# Exploring a minibinder's interface with a Klebsiella oxytoca protein

The target is a NUMOD4 domain-containing protein from Klebsiella oxytoca, possibly just one domain of it. Its binding site spans strands and loops, mixing arginines and lysines with methionines and other hydrophobic residues.

Target sequence: MTDEIWLEIEGFEGRYEISNFGRVRSVGRFVNMMRRNGIIGKKWKKEKILKTHTWGAPYPGIVLLSDDMKRHRKAIHQLVAKAFLPNPMGYLIVDHIDSNSHNARVDNLRWCTAGQNIEFAYQSGNRKLGKEHHFAKLPRNESGFCQKE

The starting binder, with 70 residues and three helices: SLYDRTLDELESEYLKGKKYIYPLTEEEEDAFYEALLEFAKELLKDAGYGPNATKQLIYDIMEQFIDIYQ

All structures and binding outcomes here are computed, and none has been checked by experiment. At each step, a script makes replacements in the binder's best version so far, called the parent sequence. A variant becomes the parent only if it ranks higher.

## Step 1

Q: What do Tyr3Asn and Pro23Gly do?

A: They are predicted to weaken binding. In the parent, helix 1's Tyr3 rests against target Met33, and Pro23, in a loop, against target Trp55. The variant cannot be placed reliably. Lost hydrophobic surface or a more flexible loop could be responsible.

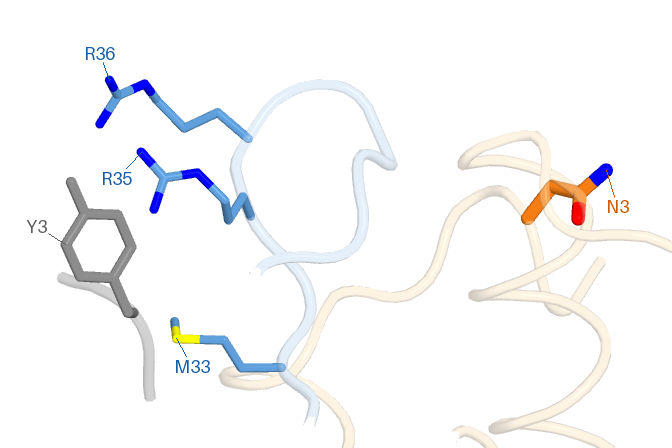
Tyr3Asn, overlaid on the parent's pose near target Met33, Arg35 and Arg36, with the old side chain gray, the new one orange and target residues blue. In every panel, a dashed line is a polar contact in that particular model; some don't hold up in repeat predictions, and the text doesn't count them.

## Step 2

Q: How do Glu13Lys and Tyr33Phe fare?

A: Predicted binding is greatly improved, and this becomes the parent sequence. Binder position 13 has no stable target contact either way. On helix 2, Tyr33 touches target Met69 and Arg71, whereas Phe33 meets Val63, Leu65 and Arg71. A ring without a hydroxyl may suit this hydrophobic patch better. However, the pose also shifts, bringing binder Leu2 to the target's Arg36 loop, and neither replacement is tested alone.

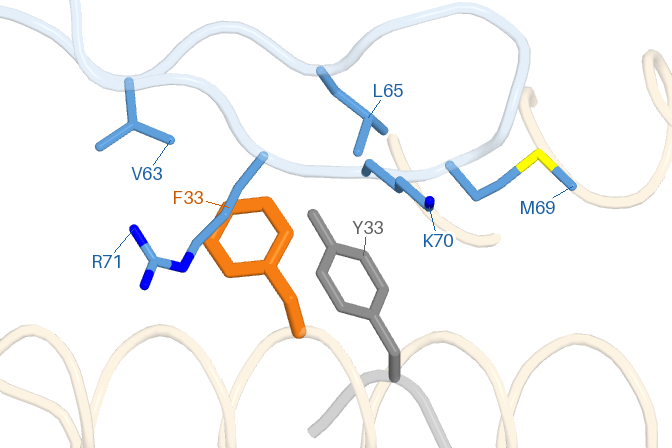
Tyr33Phe beside target Val63, Leu65, Met69 and Arg71.

## Step 3

Q: What follows from Tyr59Arg and Met62Ile in helix 3?

A: The variant ranks far lower. Tyr59 lies across target Arg15 and the stretch from Leu65 to Met69, hydrogen-bonding to Leu65's backbone. Arg59 loses that bond and, despite a salt bridge to target Asp67, brings positive charge near Arg15 and Arg29. Ile62 only grazes target Met69, where Met62 touches both it and Leu65. Repulsion and looser packing probably both count.

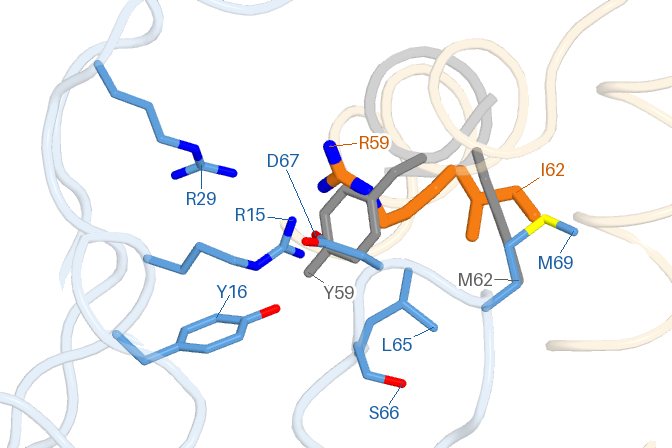
Tyr59Arg and Met62Ile near target Arg15, Arg29, Leu65, Asp67 and Met69.

## Step 4

Q: What is the effect of Gln56Glu and Leu57Gln in helix 3?

A: The variant is predicted to bind more tightly and becomes the parent sequence. Gln56 hardly reaches target Arg15, but Glu56 forms salt bridges with Arg15 and Arg29. Gln57 gives up most of Leu57's contact with target Asn32. Matching the arginines with an acid is the likelier benefit, though the replacements are not separated.

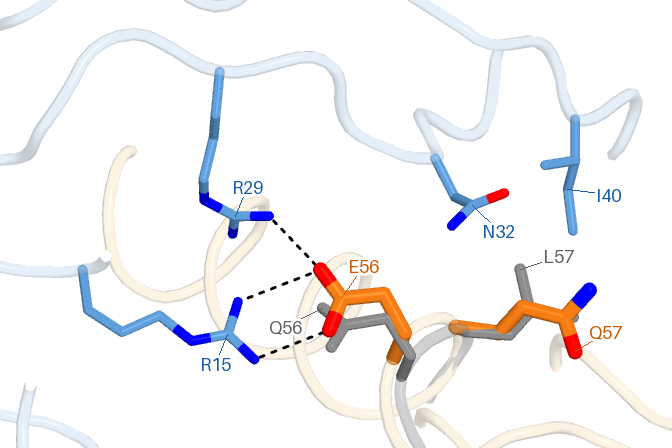
Gln56Glu and Leu57Gln with target Arg15, Arg29 and Asn32.

## Step 5

Q: Where do Leu43Tyr and Glu63Tyr leave the design?

A: Predicted binding is sharply reduced. On helix 2, Tyr43 keeps Leu43's contact with target Met34, reaches Ile40 and hydrogen-bonds to the backbones of Arg35 and Gly38. On helix 3, Tyr63 also touches more of the target, but forfeits Glu63's salt bridges to target Arg29 and Lys45. The added contacts apparently cannot make up for lost charge pairing or the burden of bulkier rings.

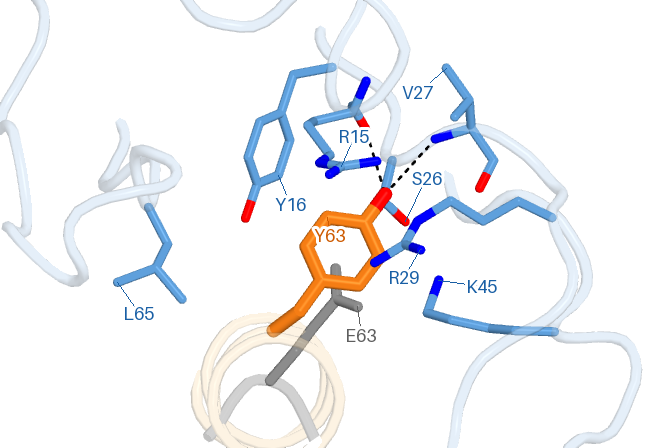
Glu63Tyr among target Arg15, Tyr16, Arg29 and Lys45.

## Step 6

Q: How do Glu26Asp and Leu43Phe in helix 2 compare with the parent?

A: They rank lower. Asp26 keeps Glu26's salt bridge and backbone hydrogen bond to target Arg71, but no longer lies along Arg71 and Arg73. Phe43 touches target Met34, as leucine does. The acid's length may matter as well as its charge, though the new ring could also contribute.

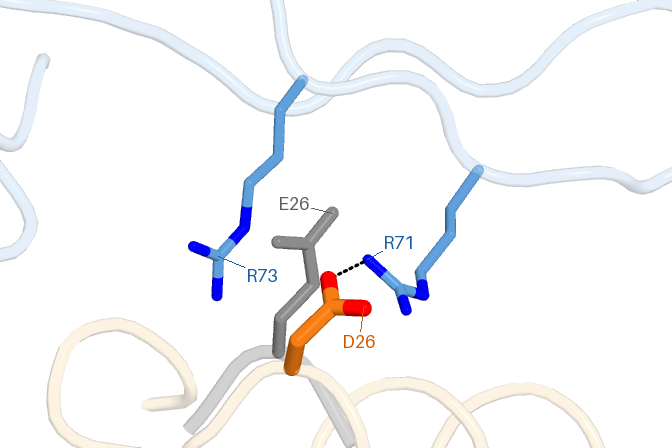
Glu26Asp facing target Arg71 and Arg73.

## Step 7

Q: What happens with Glu26Ser and Leu37Trp in helix 2?

A: The pair is predicted to weaken binding. Binder Ser26 hydrogen-bonds to target Arg71, but lacks glutamate's salt bridge and its reach to Arg73. Trp37 meets target Met69, just as Leu37 does. A small neutral residue seems a poorer partner for these arginines, while the larger ring finds no new partner.

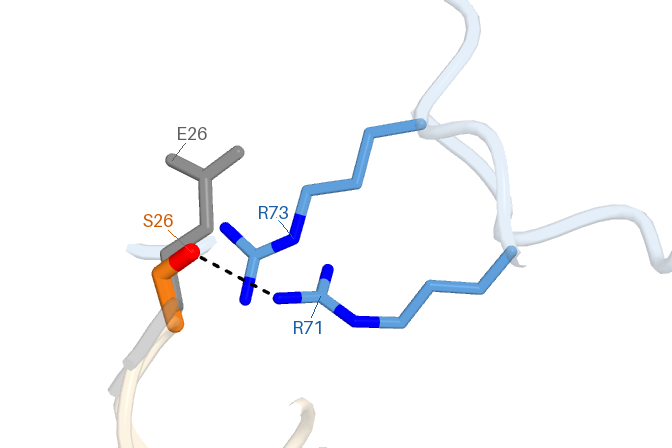
Glu26Ser next to target Arg71 and Arg73.

## Step 8

Q: What comes of Tyr22Phe and Glu26Met?

A: The variant is predicted to bind more weakly. In the binder's loop, Tyr22 touches target His53 and hydrogen-bonds through its backbone to Trp55, while Phe22 merely brushes Lys51. Met26 settles against target Trp55 and Arg73, abandoning Glu26's bonds to Arg71. Binder Leu24 also loses its backbone bond to Arg73, suggesting that this whole edge loosens.

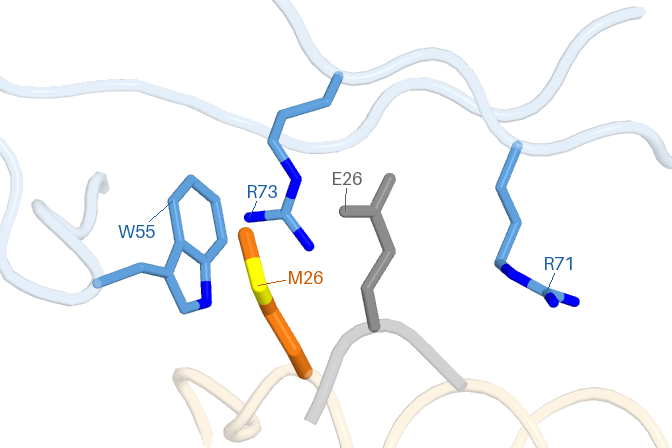
Glu26Met with target Trp55, Arg71 and Arg73.

## Step 9

Q: What do Tyr3Phe and Glu29Ile change?

A: Predicted binding is essentially unchanged, so the parent stays. Phe3 keeps Tyr3's contacts with target Met34 and Arg36, though not Arg35. On helix 2, Ile29 still touches target Arg71 but lacks Glu29's salt bridges to Arg71 and Arg73. Binder Glu26 picks up a bridge to Arg73, which may compensate.

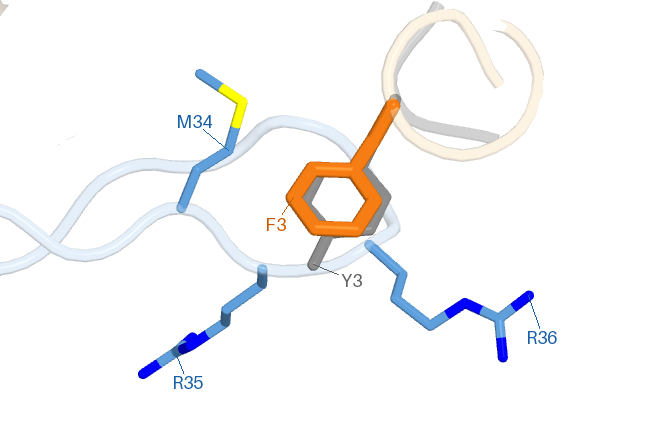
Tyr3Phe against target Met34, Arg35 and Arg36.

## Step 10

Q: How does helix 3 respond to Glu63Leu and Asp67Val?

A: The design ranks lower. In the parent, both acids pair with target Lys45, and Glu63 also with Arg29. Leu63 simply leans on Lys45, while Val67 touches target Lys48 and bonds to it through the backbone. Hydrophobic contact seems an inadequate substitute for charge pairing here.

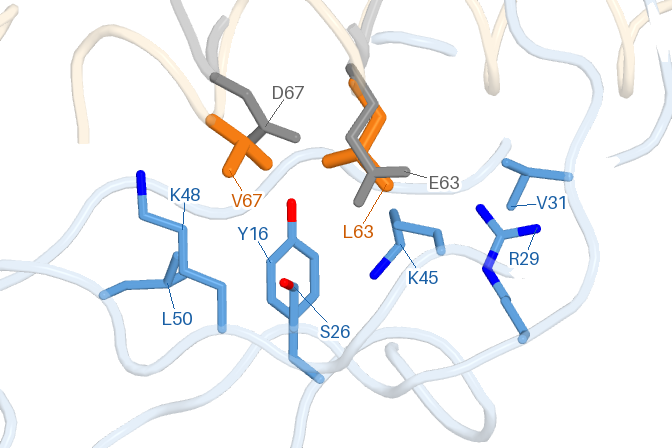
Glu63Leu and Asp67Val near target Arg29, Lys45 and Lys48.

## Step 11

Q: What is the result of Asp4Glu and Ile58Met?

A: Predicted binding is much reduced. Glu4 preserves helix 1's salt bridge to target Arg36, and Met58 preserves helix 3's contact with target Met69, so the local contacts do not explain it. Farther away, binder Leu24 and Glu26 lose their bonds to target Arg73 and Arg71, perhaps because the binder sits differently.

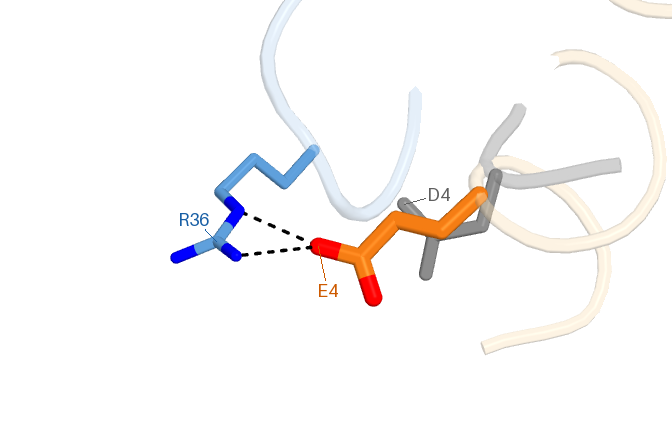
Asp4Glu beside target Arg36.

## Step 12

Q: How do Ile61Met and Asp67Glu in helix 3 rank?

A: They rank far lower. Ile61 skims target Asn32 and Met34, whereas Met61 has no consistent target contact. Glu67 retains the salt bridge to target Lys45. These small differences hardly account for the drop, although binder Glu26 again loses its bonds to target Arg71.

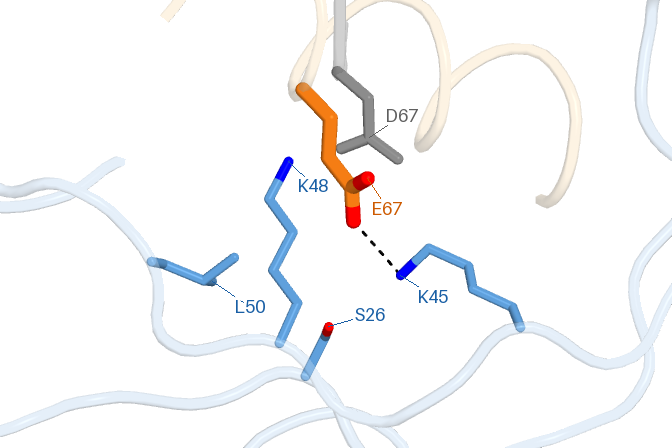
Asp67Glu near target Lys45 and Lys48.

## Step 13

Q: What do Glu29Trp and Leu37Trp bring to helix 2?

A: They are predicted to weaken binding greatly. Trp29 trades salt bridges with target Arg71 and Arg73 for contact with Val63 and Arg71. Trp37 scarcely meets Leu37's partner, target Met69, and binder Phe33 loses target Val63. Since isoleucine is tolerated at binder position 29, crowding is a likelier cause than lost charge alone.

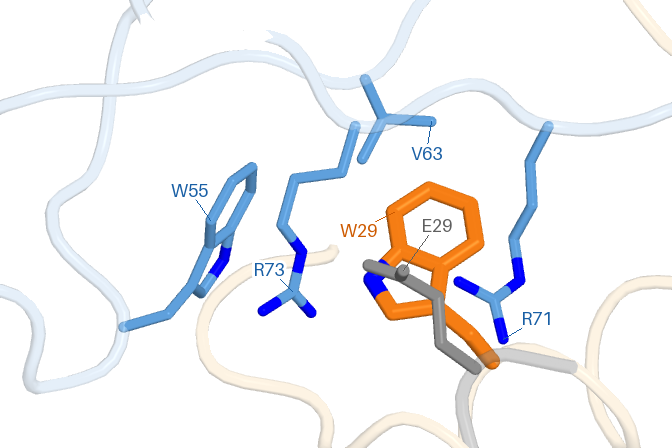
Glu29Trp among target Trp55, Val63, Arg71 and Arg73.

## Step 14

Q: What happens when helix 3 carries Asp60Gln and Asp67Gln?

A: The variant is predicted to bind far more weakly. In the parent, Asp60 pairs with target Arg29, touches Val31 and hydrogen-bonds to Asn32's side chain and backbone. Binder Asp67 pairs with target Lys45. The variant has no dependable pose, plausibly because glutamine cannot supply either salt bridge.

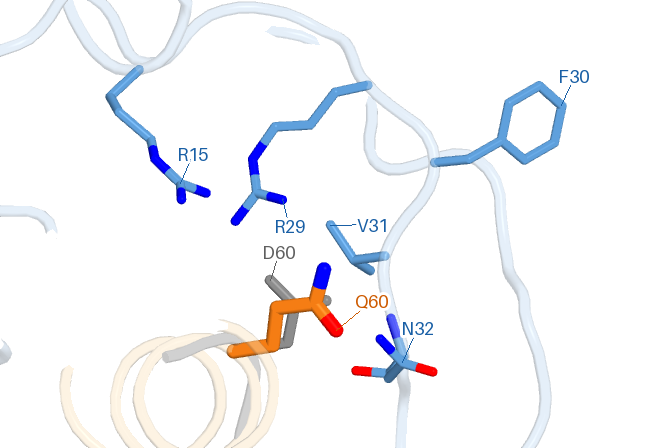
Asp60Gln, overlaid on the parent's pose by target Arg29, Val31 and Asn32.

## Step 15

Q: What effect do Leu43Ile and Ala47Gly have in helix 2?

A: Predicted binding is reduced. Ile43 keeps the contact with target Met34 and adds Ile40. Gly47, however, loses alanine's contact with Ile40, as does nearby binder Tyr49. Glycine and branched isoleucine also favor helices less than the residues they replace, which may unsettle this corner.

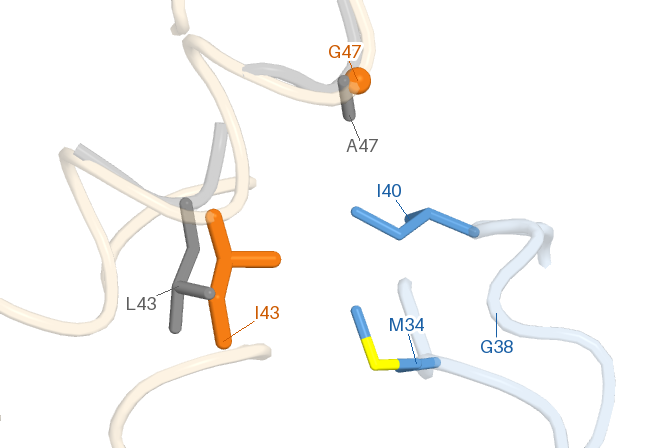
Leu43Ile and Ala47Gly near target Met34, Gly38 and Ile40.

## Step 16

Q: How does the design fare with Glu26Lys and Glu29Pro?

A: It ranks far lower. Lys26 has only glancing contact with target Arg73, and Pro29 touches Arg71, but the salt bridges of both glutamates are gone. Lysine brings positive charge toward arginines, and proline may distort helix 2. Unlike in step 9, Glu26 is not there to compensate.

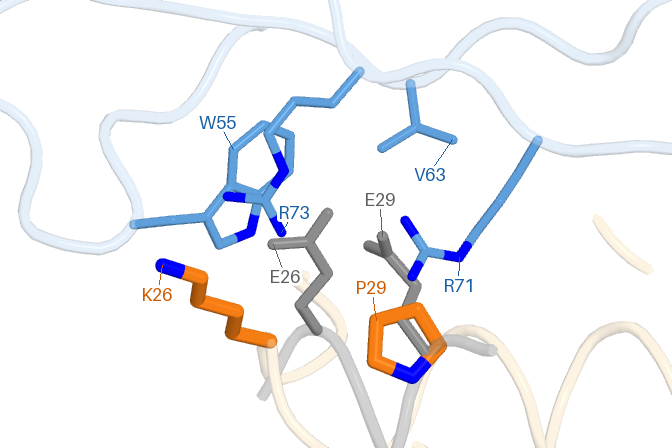
Glu26Lys and Glu29Pro facing target Arg71 and Arg73.

## Step 17

Q: What follows from Leu7Phe and Gln64Asn?

A: The pair is predicted to weaken binding substantially. Helix 1's Leu7 just reaches target Arg36, while Phe7 has no lasting target contact. Helix 3's Gln64 lies against target Met33 and Met34 and hydrogen-bonds to Met34's backbone. Asn64 loses that bond, probably because it is too short. Binder Asp4's salt bridge to target Arg36 also disappears.

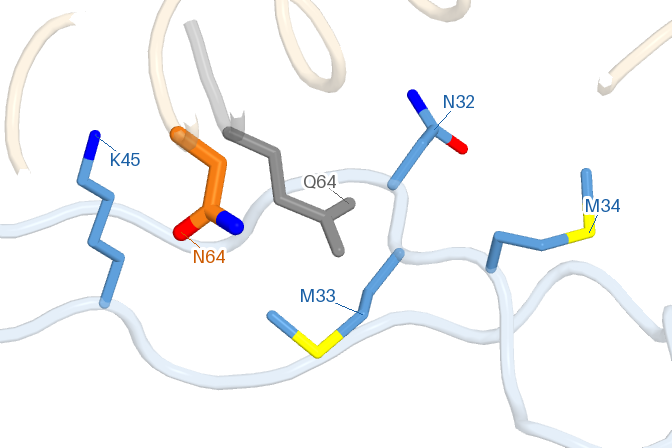
Gln64Asn beside target Met33, Met34 and Lys45.

## Step 18

Q: What do Leu43Tyr and Met62Leu do together?

A: Predicted binding is greatly reduced. Tyr43 again extends beyond target Met34 to Gly38 and Ile40, and Leu62 keeps methionine's contacts with target Leu65 and Met69. Meanwhile, binder Ser1 and Tyr3 lose contact with target Arg36. Both variants containing Tyr43 rank far lower, hinting that its ring disturbs the fit, though it is never tested alone.

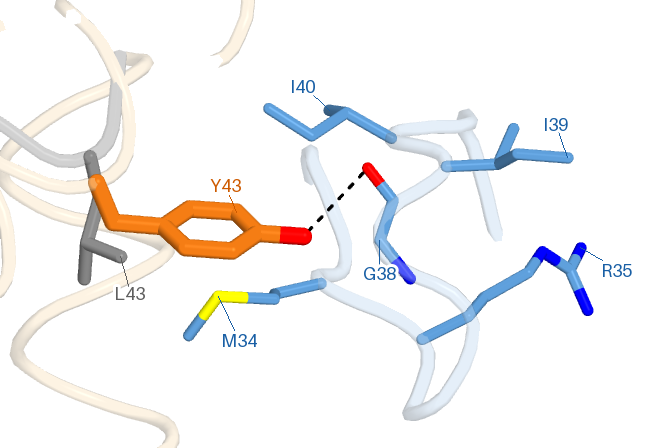
Leu43Tyr against target Met34, Gly38 and Ile40.

## Step 19

Q: How do Tyr3Val and Asp30Asn compare with the parent?

A: They rank about level, and the parent is kept. Val3 retains contact with target Met34 and Arg36, but not Arg35. On helix 2, Asn30 replaces Asp30's salt bridge to target Arg71 with a hydrogen bond. Neither the ring nor this charge seems essential, perhaps because hydrophobic contact and neighboring acids remain.

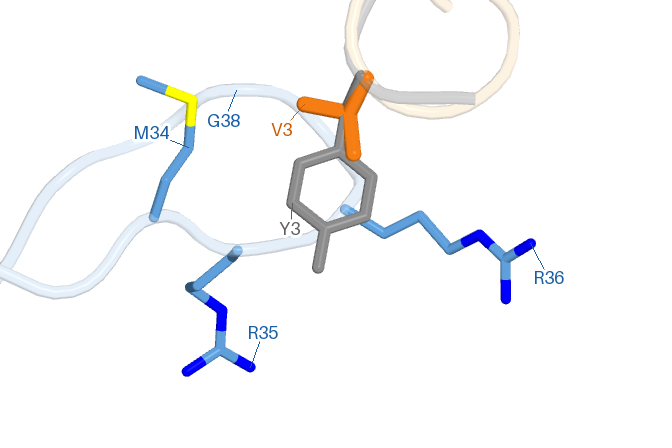
Tyr3Val near target Met34, Arg35 and Arg36.

## The final design

The best design comes from step 4 and carries Glu13Lys, Tyr33Phe, Gln56Glu and Leu57Gln. It ranks far above the start, and its interface is predicted with confidence.

Final sequence: SLYDRTLDELESKYLKGKKYIYPLTEEEEDAFFEALLEFAKELLKDAGYGPNATKEQIYDIMEQFIDIYQ

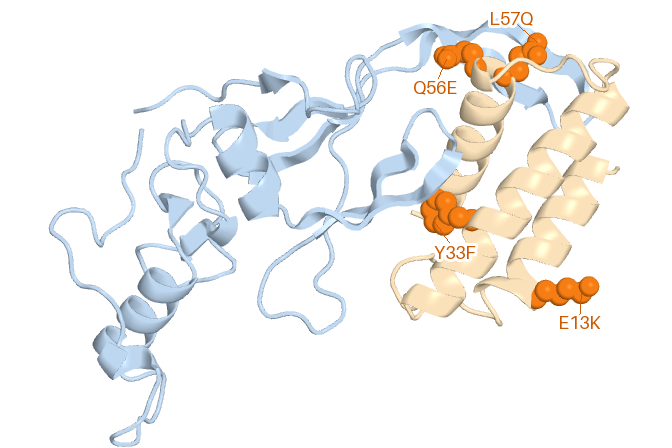
The final complex, with the target pale blue, the binder pale orange and side chains that differ from the start as orange spheres.

## What this target wants from a binder

The predictions favor acids facing the target's basic clusters, although paired replacements leave individual contributions uncertain. Binder Glu56, Asp60, Glu63 and Asp67 serve the cluster of target Arg15, Arg29 and Lys45. Binder Glu26 serves target Arg71 and Arg73, and every variant replacing it ranks lower.

Between these clusters, the models favor hydrophobic side chains: binder Phe33, Leu37, Ile58, Tyr59 and Met62 around target Val63, Leu65 and Met69. Compact Leu43 and Ala47 suit target Met34 and Ile40. Binder Tyr22, Tyr59 and Gln64 add hydrogen bonds.

There is some freedom at binder position 3 (phenylalanine or valine), 29 (isoleucine) and 30 (asparagine). The predictions argue against positive charge at 26 or 59, bulky rings at 29, 37 or 43, stripping the acids from helix 3, shortening Gln64, and putting proline or glycine into helix 2. Even conservative replacements can accompany large predicted losses, so the whole interface needs checking after each change.